# Designing a minibinder against a Fur family regulator

The target is a Fur family transcriptional regulator from unclassified Desulfuromonas.

Target sequence: MDKRFQNIIDSLRQKDFRITPQRYAVLKLLCSSRAHPGPGEVYEQLRQQFPTLSLATVYKTAALLRDMGELTELPMKDGTTRYDGRNPAPHPHVICNNCLKVMDFEAPPLDFLQQEAESATGFQIAEYRVDFFGLCPECRHH

Starting binder: RSRMSRESRRRLRRILDFLRKNAKDLRKELKGKDEWREFLAEFVEDFDEEDREAVREEFEEIIEELL

Co-folded model of the target and the binder:
Amino acid sequence: MDKRFQNIIDSLRQKDFRITPQRYAVLKLLCSSRAHPGPGEVYEQLRQQFPTLSLATVYKTAALLRDMGELTELPMKDGTTRYDGRNPAPHPHVICNNCLKVMDFEAPPLDFLQQEAESATGFQIAEYRVDFFGLCPECRHH
Amino acid sequence: RSRMSRESRRRLRRILDFLRKNAKDLRKELKGKDEWREFLAEFVEDFDEEDREAVREEFEEIIEELL
Repeated sequence: MDKRFQNIIDSLRQKDFRITPQRYAVLKLLCSSRAHPGPGEVYEQLRQQFPTLSLATVYKTAALLRDMGELTELPMKDGTTRYDGRNPAPHPHVICNNCLKVMDFEAPPLDFLQQEAESATGFQIAEYRVDFFGLCPECRHH
Repeated sequence: RSRMSRESRRRLRRILDFLRKNAKDLRKELKGKDEWREFLAEFVEDFDEEDREAVREEFEEIIEELL
């Protein structure tokens, strides 16, 4: 079990959050997935292994991670939400305008943009997002 | 009619805002009033027993809004 995930578990227990096998599975999927799943995908993926898993459990667990700063919610153009809990640090996403596929990529450090914005505005910036919109390899070949 | 504590009213407001924000996703899984009630029943459990009736009434109202 990696150290980041164990720290998340310990923090939740300090808040009297009971870690059931179902809740553990949701936490692990959200914190490890590279697929940027939405809440429905998380639910559908896990309910075969955990038939008693409820949709409410998925949403409540995601909200806990978000409130801890361990999950980012990505609003999509169709009004749905995707989750990014694998890397909570700010990083860019590439989003397909056609199929709504989301991918991470390794970018150079973007700290300079935050610093420039703070210098220009006087804000103390808590977070930022950088999204690129285009066509994924599959969609661009149609 | 301040039957609910300040904390419970804040919690209720957060849940209602959450439901509105996520309505598009929720409609993919919750197709009728019974499914919405089952989903929301788990959130009612987060409230003190004395507040639950008022919370259920608010939940019935938002189901009508979002369905």

Every structure and outcome here comes from computation, and no affinity has been measured.

## K21Y/F43S

How does the starting binder fare with one change in each helix, K21Y and F43S?

Prediction: A large loss. In the starting design, binder K21 forms a salt bridge with target E73, and binder F43 rests against target K60. Tyrosine removes the charge and serine removes most of a hydrophobic side chain, so either could be responsible. The candidate cannot be placed reliably on the target, and the starting design remains the current lead.

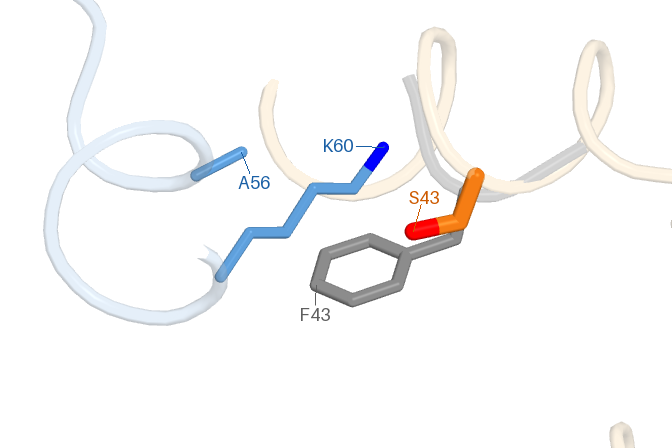
F43S overlaid on the earlier pose near target A56 and K60, with the old side chain gray, the new one orange and target residues blue. Here and below, any dashes link polar atoms that lie close in one sampled model; the text goes by what most predictions agree on, which may be fewer bonds.

## F18H/L30W

What follows from F18H in the first helix and L30W in the loop after it?

Prediction: The pair is predicted to impair binding severely. Binder F18 lies against target Y59, and binder L30 against target L55. Histidine is more polar than phenylalanine and tryptophan much bulkier than leucine, so either might disturb these hydrophobic contacts. The candidate's position is uncertain, and neither change is kept.

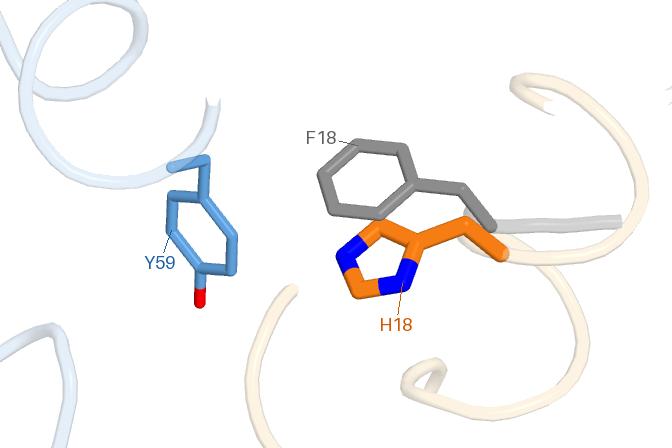
F18H overlaid on the earlier pose beside target Y59.

## K28E/E42V

Suppose the binder takes K28E and E42V. How does it compare?

Prediction: It suffers a large predicted loss and is dropped. Binder K28 only grazes target T80. Binder E42 does more, hydrogen bonding to target S54, touching A56 and making a backbone hydrogen bond with K60. Valine has no polar group to offer S54, which makes E42V a plausible cause. With no dependable pose, however, the charge reversal at position 28 cannot be excluded.

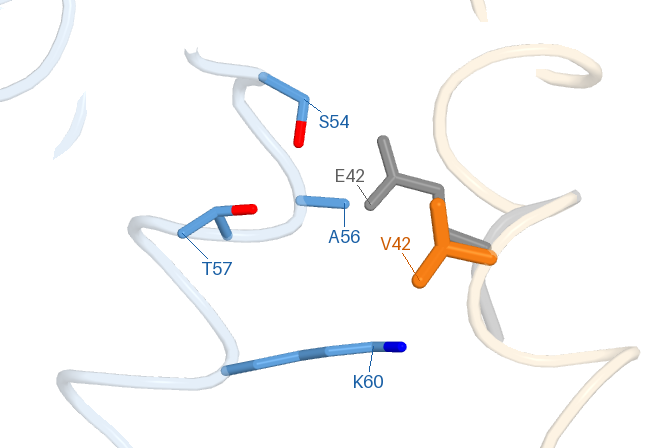
E42V overlaid on the earlier pose among target S54, A56, T57 and K60.

## E29S/L30F

What do the adjacent changes E29S and L30F do?

Prediction: Together they are predicted to impair binding greatly. Binder E29 touches target G40 and L55 while lying near the like charge of target E44. Serine would relieve that repulsion but give up reach, and phenylalanine puts a rigid ring where binder L30 meets L55. No trustworthy pose emerges to distinguish these effects, and the current lead stands.

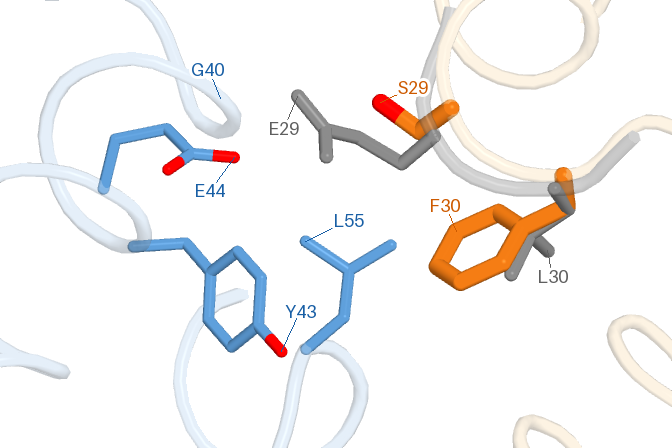
E29S/L30F overlaid on the earlier pose near target G40, Y43, E44 and L55.

## D25E/F43L

How are the conservative changes D25E and F43L received?

Prediction: With a large loss, so both are discarded. Binder D25 sits against target P39 and T80 and hydrogen bonds to the backbone of T81. Glutamate keeps the charge but may overshoot that geometry, while leucine offers target K60 less surface than binder F43 does. Both explanations are tentative because the candidate has no reliable placement.

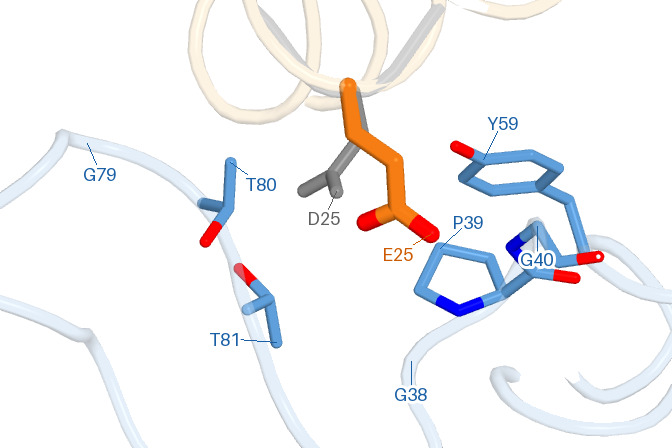
D25E overlaid on the earlier pose near target P39, T80 and T81.

## D25S

What happens with D25S alone?

Prediction: A clear loss, attributable this time to a single change. Serine is shorter than aspartate and uncharged, so it may struggle to reach the backbone of target T81 while covering P39 and T80. The pose is too uncertain to confirm this, and the binder keeps D25.

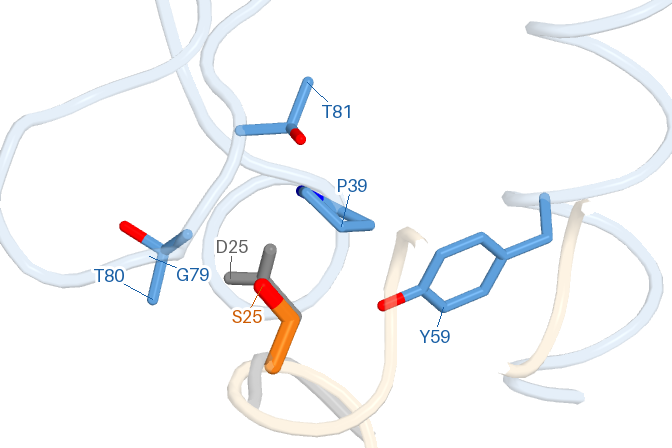
D25S with target P39, Y59, G79, T80 and T81.

## K21R/E29R

How does the first helix fare with two arginines, K21R and E29R?

Prediction: This candidate is predicted to improve binding. Binder R21 preserves the salt bridge with target E73, although it approaches the positive charge of target R66. Binder R29 still touches target L55 and forms a salt bridge with target E44, where glutamate faced a like charge. Elsewhere, binder F18 gains contact with target A63, and binder L30 loses contact with L55.

Turning repulsion into attraction at E44 is a likely explanation, but neither change is tested alone. Both are carried forward in the new lead.

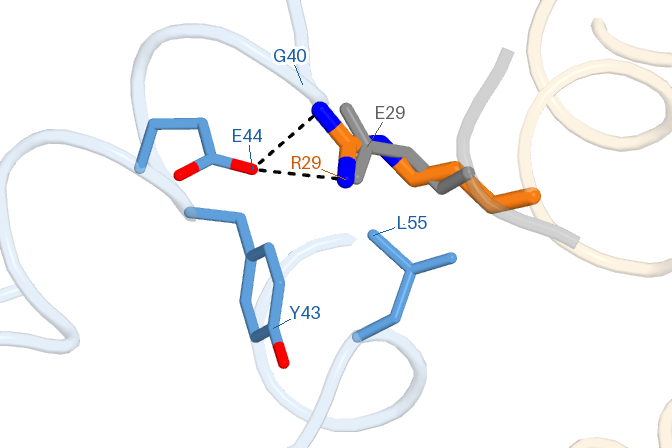
E29R with target G40, Y43, E44 and L55.

## K24Q/F39Y

What is the effect of adding K24Q and F39Y to the current lead?

Prediction: A large loss, and neither is retained. Binder K24 lies along target D78 and G79 and hydrogen bonds to the D78 backbone, while binder F39 nestles against target L55, A56 and Y59. Glutamine may lack the reach of lysine, and tyrosine brings a hydroxyl to a largely nonpolar patch. The candidate's placement is too doubtful to say which matters.

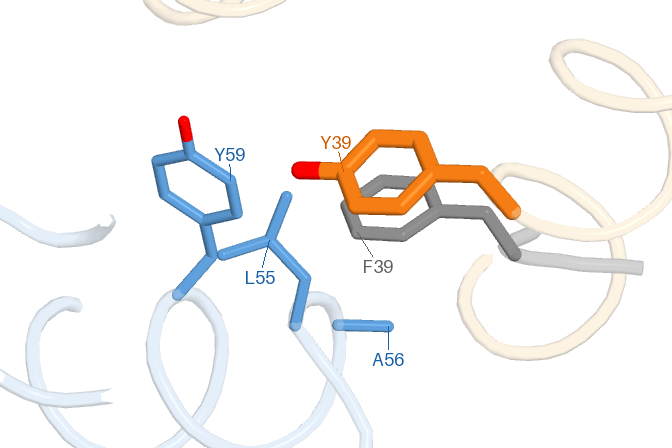
F39Y with target L55, A56 and Y59.

## L26K/E42D

Where does L26K/E42D stand against the current lead?

Prediction: Far behind, with a large predicted loss. Lysine introduces a charge where binder L26 makes a hydrophobic contact with target Y59. Aspartate keeps the charge of binder E42 but may be too short to hydrogen bond with target S54. No convincing pose is available to check either idea, and the pair is set aside.

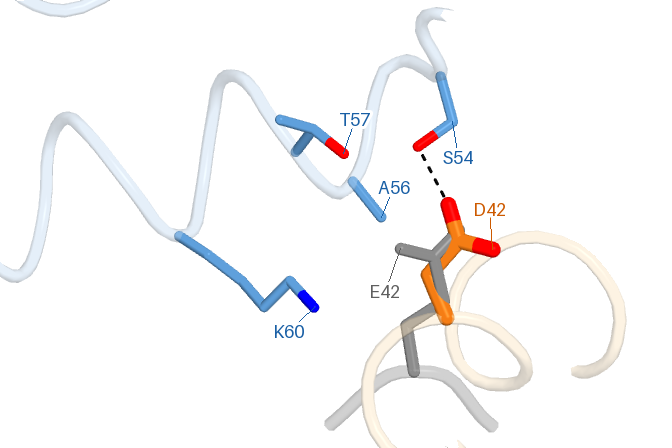
E42D with target S54, A56, T57 and K60.

## F39M/F43A

What if both interface phenylalanines of the second helix are replaced, through F39M and F43A?

Prediction: The changes are predicted to impair binding sharply. In the current lead, binder F39 covers target L55, A56 and Y59, and binder F43 covers A56 and K60. Flexible methionine and tiny alanine probably cannot reproduce the broad surface of two rings. The candidate finds no secure position, and both phenylalanines stay.

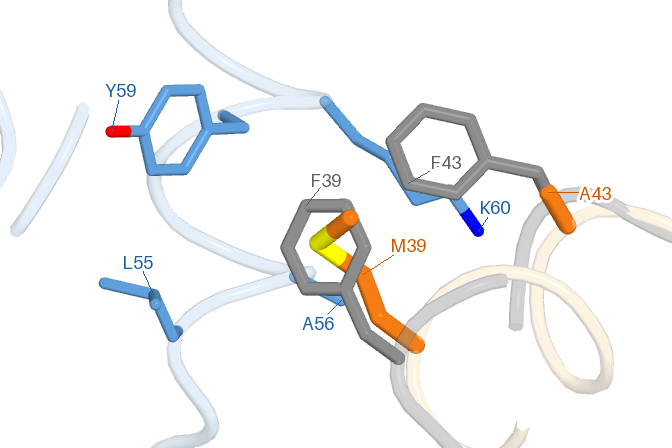
F39M/F43A overlaid on the earlier pose beside target L55, A56, Y59 and K60.

## D25P/R29W

How does the binder respond to D25P and R29W?

Prediction: With a large loss that leaves the current lead in place. Proline lacks the carboxylate with which binder D25 can hydrogen bond to the backbone of target T81, and it may distort the helix. Tryptophan cannot replace the salt bridge between binder R29 and target E44. Either could be costly, but the modelled arrangement is unreliable.

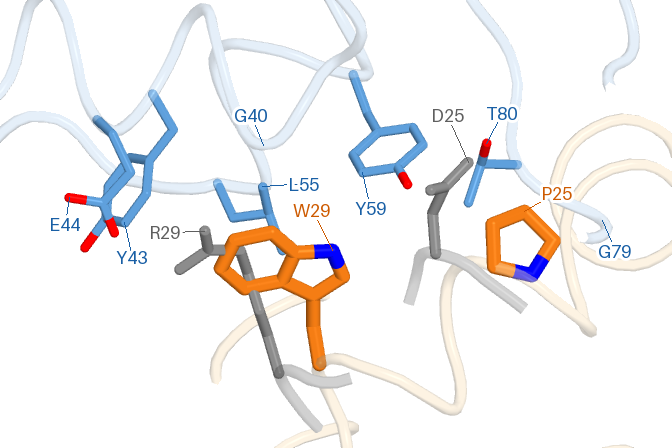
D25P/R29W with target G40, E44, L55, Y59 and T80.

## L26F

What does the single change L26F bring?

Prediction: A large loss. Binder L26 touches target Y59, and although another aromatic ring might seem a natural partner, this candidate cannot be positioned with confidence. Together with the earlier candidate containing L26K, it suggests that the site needs leucine's size and shape as well as its hydrophobicity. L26 stays.

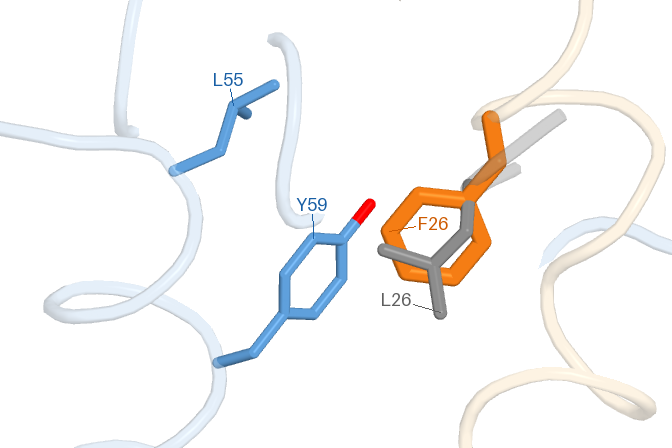
L26F with target L55 and Y59.

## F39L/E42L

How do two leucines in the second helix, F39L and E42L, compare?

Prediction: They are predicted to impair binding. Binder L39 still meets target A56 and Y59 but no longer reaches L55. Binder L42 keeps the A56 contact and the backbone hydrogen bond with target K60, but loses the hydrogen bond to S54.

Binder F18 gains contacts with target A62 and R66, and binder N22 gains a hydrogen bond to target Y83. These apparently fail to make up for what the second helix gives away, and the candidate is not adopted.

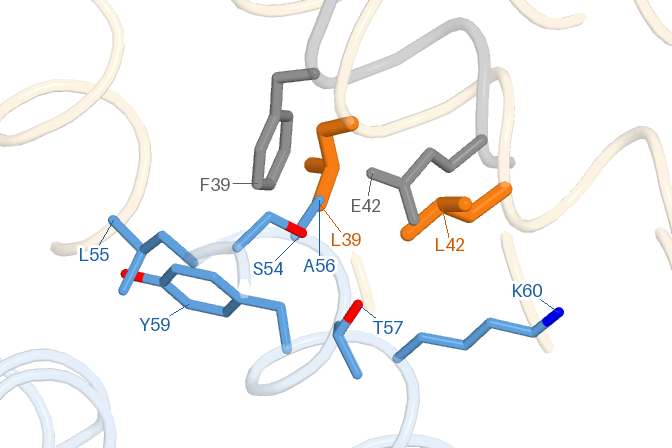
F39L/E42L with target S54, L55, A56, Y59 and K60.

## K24N/F43M

What comes of combining K24N with F43M?

Prediction: A clear loss. Binder N24 hydrogen bonds to the backbone of target G79 instead of D78, and touches G79 but no longer D78. Binder M43 retains contact with target K60 but loses A56. Each replacement covers less of the target, so either or both may contribute. The current lead is unchanged.

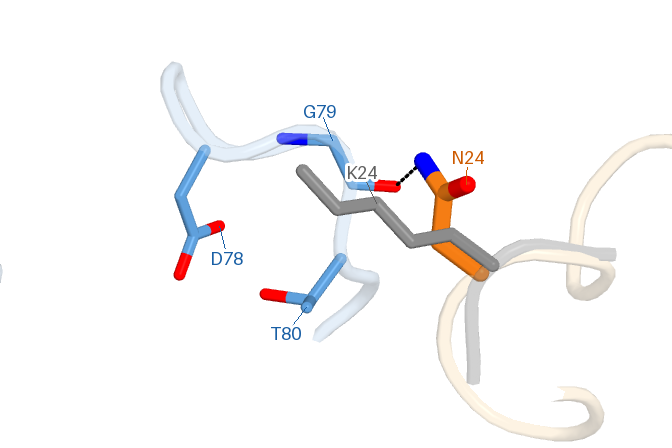
K24N with target D78, G79 and T80.

## N22Q

What does N22Q, which lengthens one side chain by a carbon, do?

Prediction: A large gain. Binder N22 rests only against target Y59. Q22 keeps that contact, extends to target T81 and Y83, and hydrogen bonds to E73 and Y83. The extra length seems to bring the amide within reach of polar partners on the target's strands. Binder F18 also gains contact with target A62, and binder L30 regains target L55. This candidate becomes the current lead.

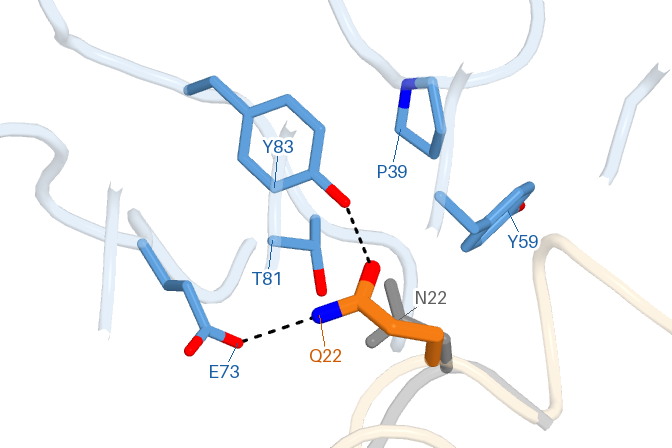
N22Q with target P39, Y59, E73, T81 and Y83.

## D25S

How does D25S fare in a binder that now carries R21, Q22 and R29?

Prediction: It is predicted to impair binding severely. Binder S25 only brushes target P39, Y59, T80 and T81, and the hydrogen bond to the T81 backbone disappears. Binder F18 loses its contacts with target A62 and E73, and binder Q22 no longer lies snugly against target Y83. These wider effects suggest that D25 helps seat the whole first helix, so it is retained.

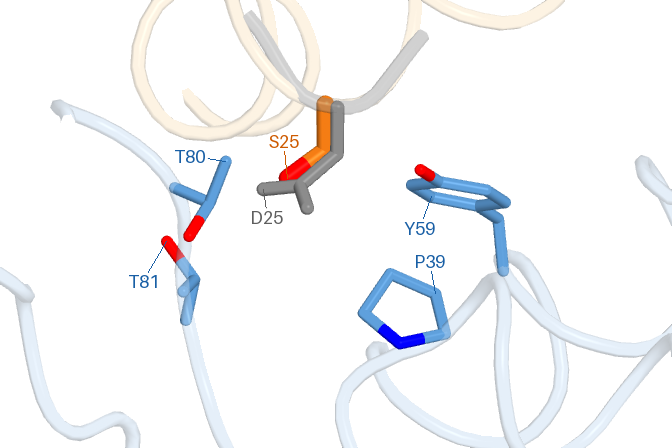
D25S with target P39, Y59, T80 and T81.

## The resulting design

The best design carries K21R/N22Q/E29R. It shows a large predicted gain over the starting binder, and its interface is modelled with confidence.

Final binder: RSRMSRESRRRLRRILDFLRRQAKDLRKRLKGKDEWREFLAEFVEDFDEEDREAVREEFEEIIEELL

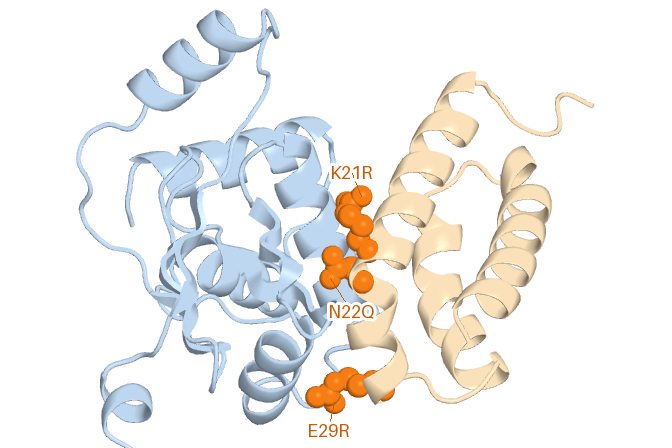
The final complex, with the target pale blue, the binder pale orange and the side chains that differ from the start as orange spheres.

## What this target wants from a binder

The predictions favor hydrophobic cover over the target helix bearing L55, A56, Y59 and K60. Binder F18, L26 and F39 gather around Y59, L30 and F39 meet L55, and F43 lies against K60. Every candidate that replaces one of these loses ground, although only L26F is tested alone.

Along the target's strands and the loop between them, the predictions favor polar side chains of the right length. Binder Q22 reaches target E73 and Y83, D25 hydrogen bonds to the T81 backbone, and K24 to the D78 backbone. Single changes give the firmest support to Q22 and D25.

Complementary charges complete the favored interface, with binder R21 facing target E73, R29 facing E44, and the unvaried D46 facing K60. Binder E42 supplies a hydrogen bond to target S54.

The predictions argue against serine at binder position 25 and phenylalanine at 26. From paired changes, they more tentatively discourage an acid facing target E44, aromatic rings at position 30, shorter side chains at 24 and 42, and any replacement of the interface phenylalanines.